The target is the organic hydroperoxide resistance protein OhrA from Actinomycetes, possibly a single domain of it: MTTELYTATVSATATGVTSDDGVLSLSVREPAELGGPGEATNPEQLMAAALSSCLVESLRIALGTVGGSVDELAVKGTVVLTDSDASGYDAKFALSVSLPGTDNPEAVLAQATSICPFLKVIDAVDVTLE

The starting design is an 80-residue minibinder: GKRHFRVDKRFRRIGAVYMFIQNRPIRVSEELVDRLLEDPEEALREMEASEEERETIREILEEFDEETREALREFARRAQ

Predicted starting complex, target first:
Amino acid sequence: MTTELYTATVSATATGVTSDDGVLSLSVREPAELGGPGEATNPEQLMAAALSSCLVESLRIALGTVGGSVDELAVKGTVVLTDSDASGYDAKFALSVSLPGTDNPEAVLAQATSICPFLKVIDAVDVTLE
Amino acid sequence: GKRHFRVDKRFRRIGAVYMFIQNRPIRVSEELVDRLLEDPEEALREMEASEEERETIREILEEFDEETREALREFARRAQ
Repeated sequence: MTTELYTATVSATATGVTSDDGVLSLSVREPAELGGPGEATNPEQLMAAALSSCLVESLRIALGTVGGSVDELAVKGTVVLTDSDASGYDAKFALSVSLPGTDNPEAVLAQATSICPFLKVIDAVDVTLE
Repeated sequence: GKRHFRVDKRFRRIGAVYMFIQNRPIRVSEELVDRLLEDPEEALREMEASEEERETIREILEEFDEETREALREFARRAQ
């Protein structure tokens, strides 16, 4: 049995994204490194933001279970766009997680990754625990 | 120093089992993990797992290879 908790809908055009509820409204442009005009966000930044913020929330849940502090919890997300003869465009995802003052931070990380819904959809992500 | 992890389906399933164990009224230890890995039915009964919890954990553990079982032990070892 599956219960639907929340639904977000976003429309994208060549110049931006807008959510149905109006809360998300961003210009989107290719970065200058890819020959675009730049000066806006891009799919790589949006994916990095989604992954890192989702993991932050999952880490808060995991820390709450063990009574750990969330005061200095931090996640940095990185998306690298590559191009190769074998496969064309590919995206590689990496996350850097800081859990200062946490007992057994590796277990907290493992628990958080079992909670995070976006990591369940992505085949694998490389994570550095600082 | 820095610790590096490949977070894939296997890593996430280790995390799920560890979270289940940590939510029990029994202190996490390597000995508890060893019992769970060696005789899941008895260990899950001692942990007072519900029928649904027992089926879920049993299914996950059946897919653990030896490398994954050792990773779970290491998590428990660090908690001691």

The site has two parts. A target strand from Val125 to Leu129 pairs with the binder's first strand, while a neighbouring helical surface, including target Glu106, Ala110 and Gln111, meets the binder's first and fifth helices. All structures and binding effects here are predictions from computer-built interfaces, not measurements. Each step is compared with the parent sequence, the best design up to that point.

The first step puts arginine in place of binder Lys2, which rests against target Thr128 and Glu130. Predicted binding is about the same. Arginine keeps these contacts and adds a salt bridge to Glu130, perhaps too exposed to matter. The parent sequence stays.

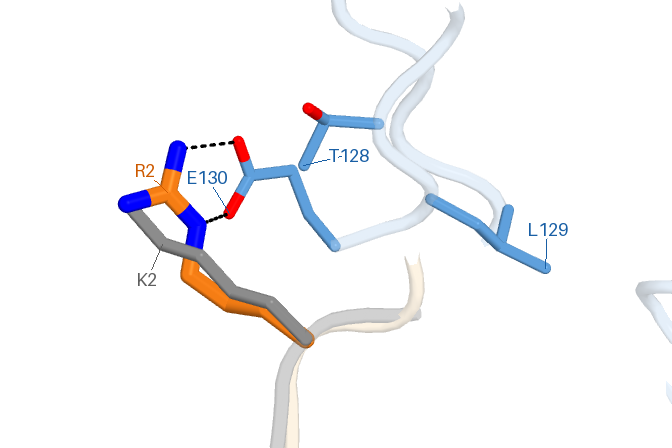
Lys2 to arginine near target Thr128 and Glu130, with the old side chain gray, the new one orange and target residues blue. These views use one predicted model apiece and draw its polar contacts as dashes; only those that persist from model to model count as bonds in the text.

Next comes tyrosine in place of Arg6, a strand residue that touches target Ala124 and forms a salt bridge with Asp126. This variant is far less likely to bind, by the model, and is dropped. No reliable pose emerges, but the lost charge pairing is a plausible cause.

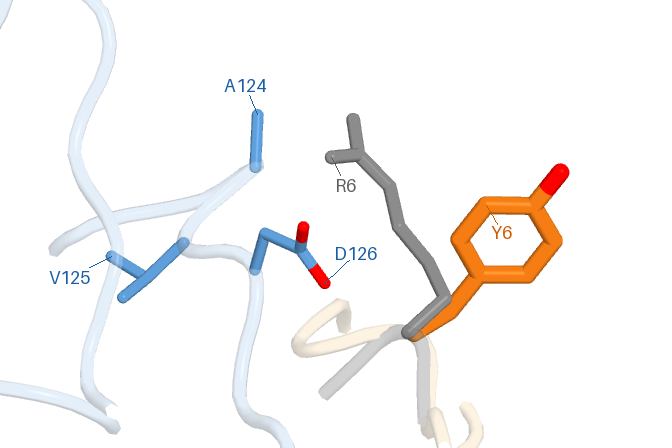
Arg6 to tyrosine, beside target Ala124 and Asp126.

Tyrosine in place of Phe5 alters a residue that packs against target Glu106, Leu109 and Leu129 and shares a backbone hydrogen bond with Val127. The prediction hardly moves. The contacts persist, suggesting that the hydroxyl is tolerated but adds nothing, and phenylalanine stays.

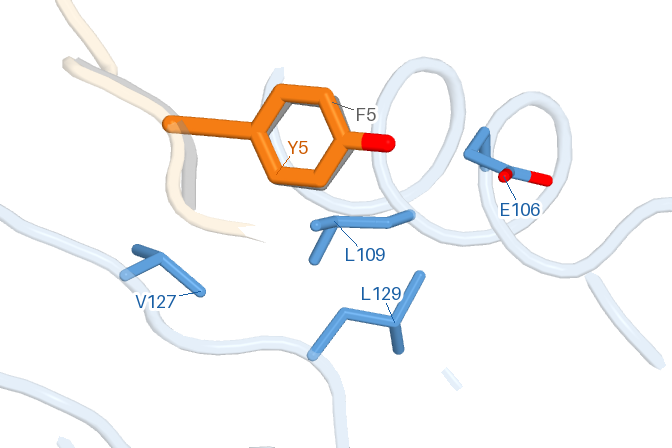
Phe5 to tyrosine, among target Glu106, Leu109 and Leu129.

Arg12, on the binder's first helix, lies against target Thr113, Leu119 and Lys120 and hydrogen bonds to the Leu119 backbone. With asparagine in its place, the design is predicted to bind far worse and is discarded. The pose is uncertain; asparagine is probably too short to reach that backbone.

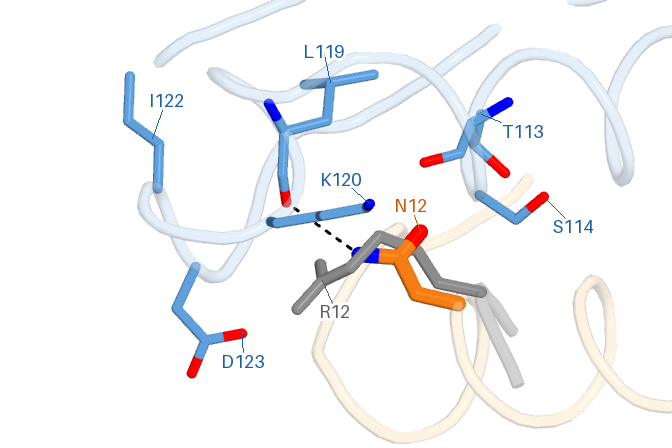
Arg12 to asparagine, near target Thr113, Leu119 and Lys120.

The same helix now takes leucine in place of Ala16, which only grazes target Ser114. Predicted binding is worse, so alanine remains. Leucine also just brushes Ser114, and the contacts do not explain the loss.

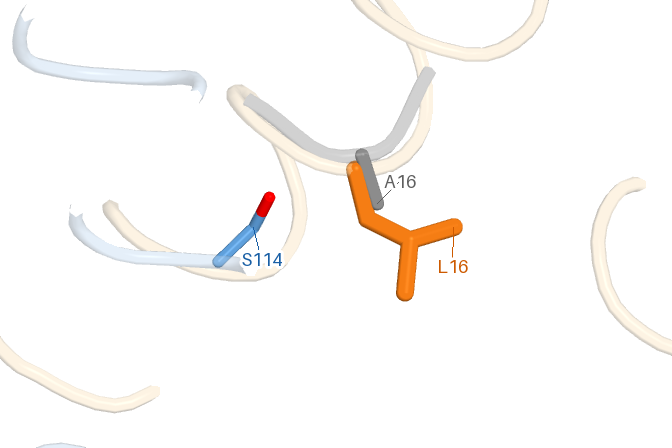
Ala16 to leucine, opposite target Ser114.

Methionine in place of Phe11 changes a side chain seated on target Leu109, Ala110 and Thr113. By the model, binding becomes much less likely, and the mutation is set aside. There is no trustworthy pose, but a flexible chain may cover this patch less well than a rigid ring.

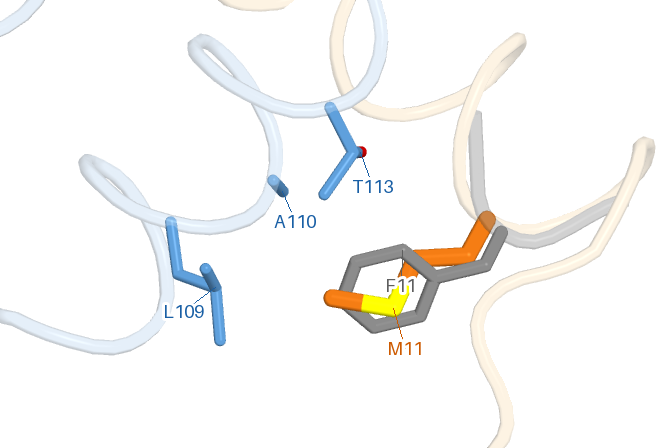
Phe11 to methionine, over target Leu109, Ala110 and Thr113.

One step combines serine in place of Ala16, alanine in place of Phe75 and serine in place of Ala79. The original alanines skim target Ser114 and Asn104, respectively. Phe75, on the fifth helix, covers Glu106, Ala107 and Ala110 and makes a backbone hydrogen bond with Asn104. The variant is predicted to bind far worse, has no dependable pose and is dropped. Losing the ring is the natural suspect, though it is not tested alone.

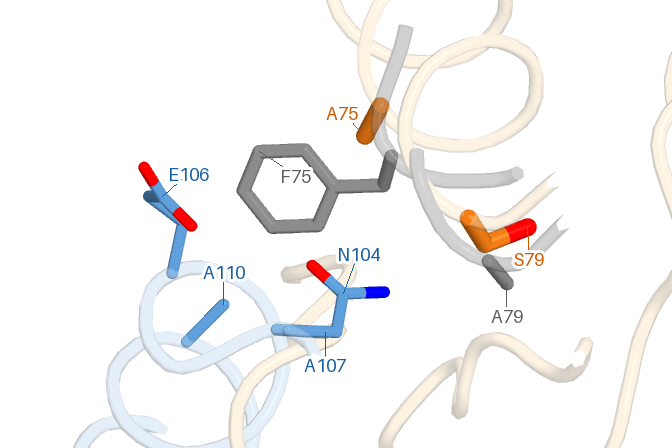
Phe75 to alanine and Ala79 to serine, laid onto the earlier design's pose near target Asn104, Glu106, Ala107 and Ala110.

Now histidine goes in place of Met19, which leans on target Gln111 and Ile115. The result is more likely to bind, by the model, and becomes the parent sequence. Histidine keeps both contacts and adds a hydrogen bond to Gln111, although binder Arg3 stops packing against Glu106. A polar ring seems well suited to this partly polar, partly greasy spot.

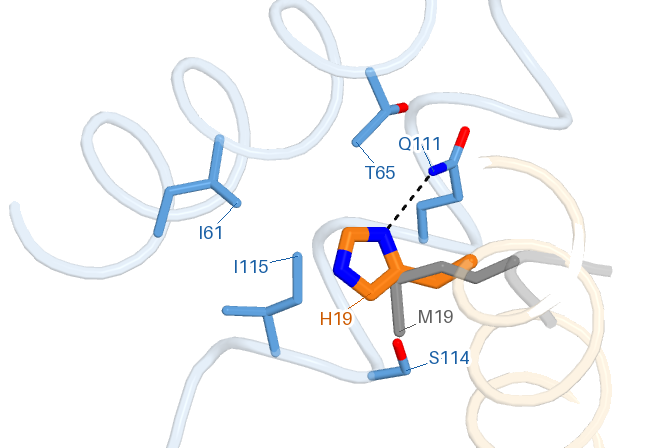
Met19 to histidine, beside target Gln111 and Ile115.

The following step brings isoleucine in place of Phe5, valine in place of Gln22 and serine in place of Ala79. Phe5 sits on target Glu106, Leu109 and Leu129, Gln22 touches Val66, and Ala79 grazes Asn104. Predicted binding improves, and all three mutations enter the parent sequence. Ile5 gives up Leu109 but preserves the strand pairing, while Val22 and Ser79 keep their predecessors' contacts. Elsewhere, binder Val7 gains packing with Val125, Phe11 with Glu106, and Arg12 adds a hydrogen bond to the Ile122 backbone. The binder may settle more snugly, but no single mutation can take the credit.

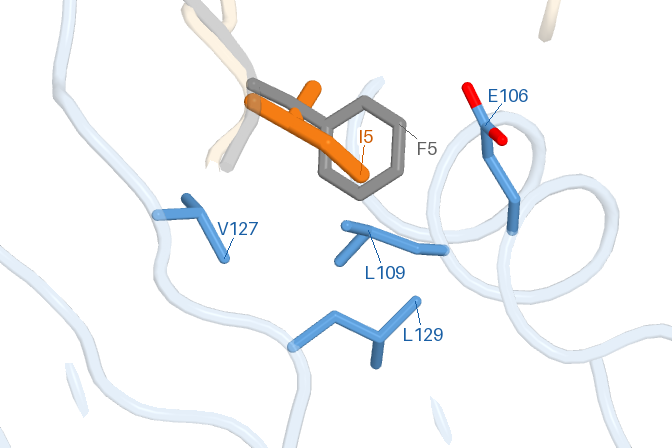
Phe5 to isoleucine, among target Glu106, Leu109, Val127 and Leu129.

Arginine in place of Lys2, still against target Thr128 and Glu130, is tried on this new background. The design is about as likely to bind as before, by the model. A salt bridge again forms with Glu130, this time replacing the packing there, and lysine is retained.

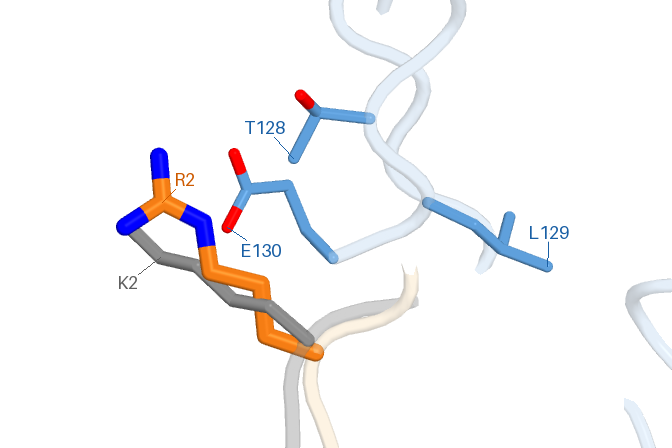
Lys2 to arginine, alongside target Thr128 and Glu130.

Tryptophan in place of Arg12 changes a residue that now packs on target Thr113 and Leu119 and bonds to the backbones of Leu119 and Ile122. It is predicted to bind worse and is not kept. The ring touches Thr113 and Lys120 but makes neither hydrogen bond. Together with the asparagine result, this suggests a need for both reach and hydrogen bond donors at the tip.

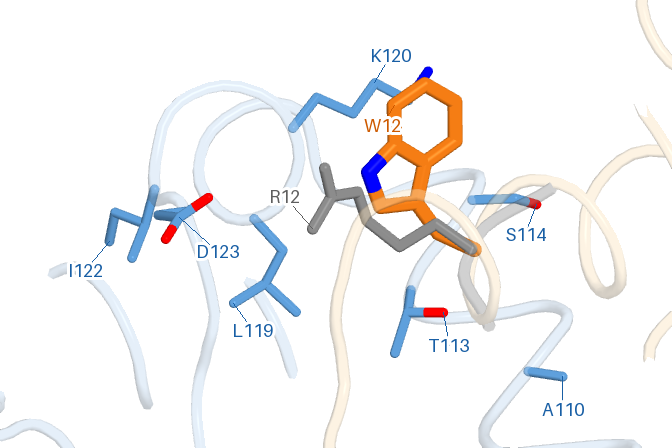
Arg12 to tryptophan, near target Thr113, Leu119, Lys120 and Ile122.

Glutamate in place of Arg3, leucine in place of His19 and alanine in place of Val33 arrive together. Arg3 forms a salt bridge with target Glu106 and pairs with the Leu129 backbone, His19 engages Gln111 and Ile115, and Val33 has no lasting target contact. The model finds binding far less likely, and the set is rejected. No pose is credible. Repulsion from Glu106 and the loss of histidine's hydrogen bond could both contribute.

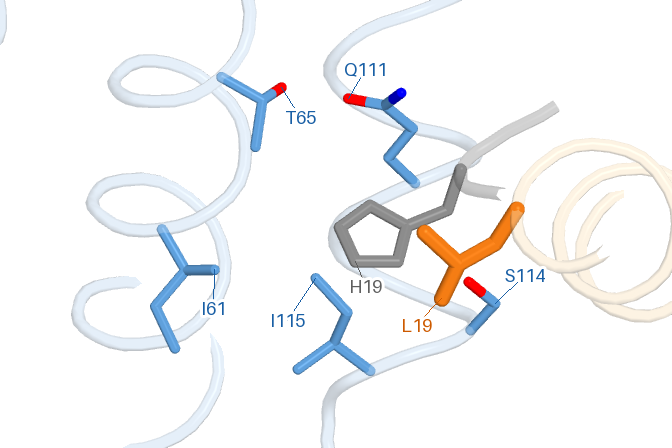
His19 to leucine, facing target Gln111 and Ile115.

Another step introduces tyrosine in place of Phe11, arginine in place of His19 and glycine in place of Ile26. Phe11 covers target Glu106, Leu109 and Ala110, His19 holds Gln111 and Ile115, and Ile26 lies in a loop with no steady target contact. The combination is predicted to bind worse, leaving the parent sequence unchanged. Tyr11 trades Leu109 for Thr113 and bonds to the Glu106 backbone; Arg19 keeps histidine's contacts and adds a hydrogen bond to Thr65. Extra hydrogen bonds evidently guarantee nothing, though the cost cannot be assigned to one mutation.

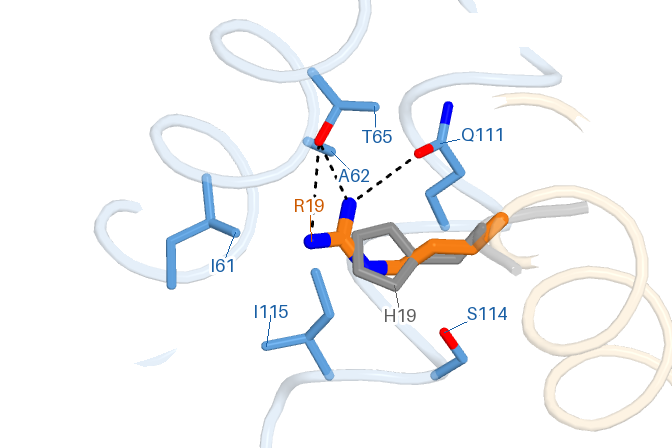
His19 to arginine, near target Thr65, Gln111 and Ile115.

With methionine in place of Ala16, at the fringe of target Ser114, predicted binding is essentially unchanged. Methionine scarcely reaches Ser114 either, and the binder's Val7 packing with Val125 and Arg12 bond to Ile122 lapse. Alanine stays; why methionine is tolerated better than leucine is unclear.

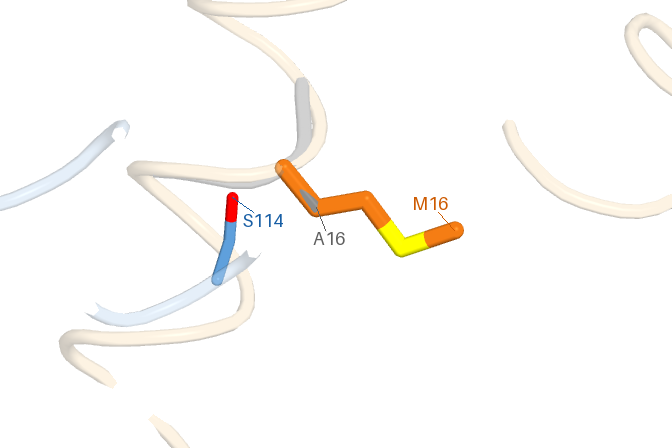
Ala16 to methionine, opposite target Ser114.

Glutamate in place of His19 returns to the residue that bonds to target Gln111 and packs on it and Ile115. Binding is less likely, by the model, so histidine is kept. Glutamate preserves the hydrogen bond but loses Ile115, and new contacts elsewhere, including a salt bridge from binder Arg78 to Glu106, do not compensate. The position appears to reward hydrogen bonding and packing together.

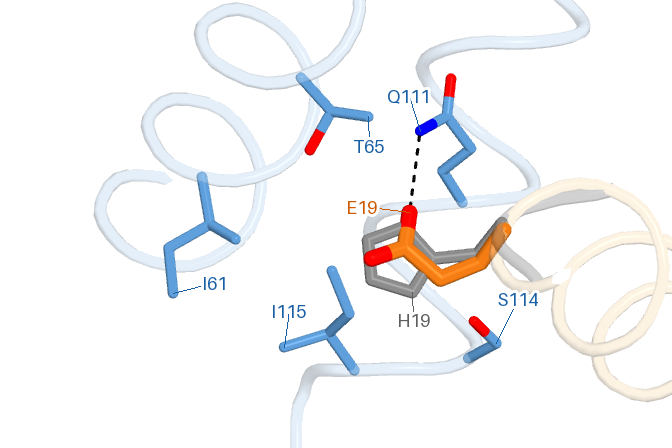
His19 to glutamate, beside target Gln111 and Ile115.

On the fifth helix, lysine goes in place of Ala71, which has no consistent contact with the target. This design is predicted to bind better and becomes the parent sequence. Lys71 forms a salt bridge with target Glu106, which probably outweighs the unfavorable approach of binder Glu74 to the same acid.

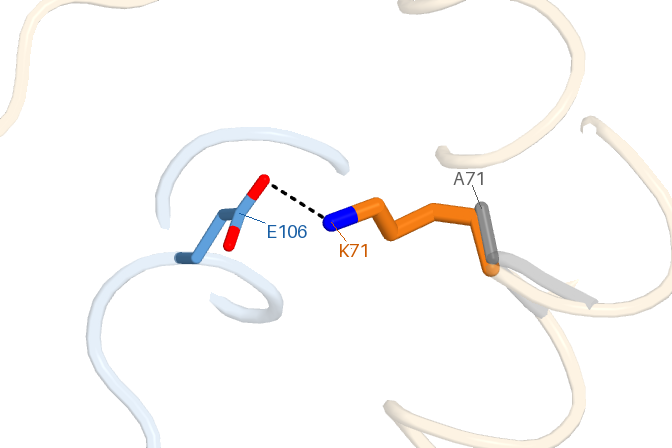
Ala71 to lysine, with target Glu106.

Leucine in place of Tyr18 alters a first-helix residue spanning target Ala107 and Gln111. The predicted binding weakens, and tyrosine stays. Leucine reaches only Ala107, and binder Phe75 loses Ala110. Despite some new packing elsewhere, the smaller side chain seems to leave this helical surface less well covered.

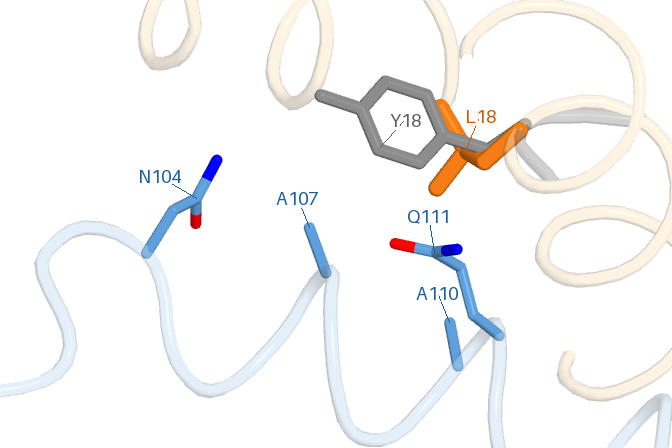
Tyr18 to leucine, over target Ala107 and Gln111.

Lysine in place of Arg78, which in this parent only brushes target Asn104, makes no appreciable difference to predicted binding. Lysine is just as peripheral, which may explain the indifference, and arginine remains.

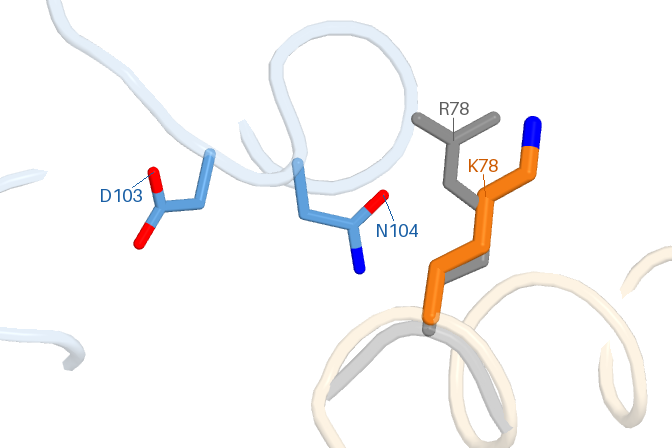
Arg78 to lysine, near target Asp103 and Asn104.

The best design overall carries Ile5, His19, Val22, Lys71 and Ser79. It has a confidently modelled interface and is predicted to bind far better than the start: GKRHIRVDKRFRRIGAVYHFIVNRPIRVSEELVDRLLEDPEEALREMEASEEERETIREILEEFDEETREKLREFARRSQ

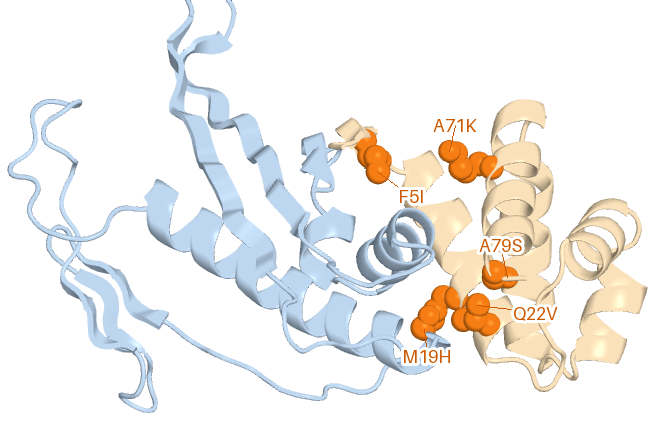
The final complex, with the target pale blue, the binder pale orange and side chains that differ from the start as orange spheres.

For this target, the predictions favor a binder strand paired through positions 3, 5 and 7 with target Leu129, Val127 and Val125, with arginine at 6 facing Asp126. Position 5 accepts an aromatic ring or, alongside other mutations, isoleucine. On the helical surface they favor rings at binder positions 11, 18 and probably 75, arginine at 12 reaching the target's backbone, and histidine at 19 for both Gln111 and Ile115. Target Glu106 suits positive partners, Lys71 and probably Arg3.

The predictions argue against giving up those arginines or rings, against leucine at 16 or glutamate at 19, and tentatively against an acid at 3. Swapping lysine and arginine at the peripheral positions 2 and 78 is expected to gain little.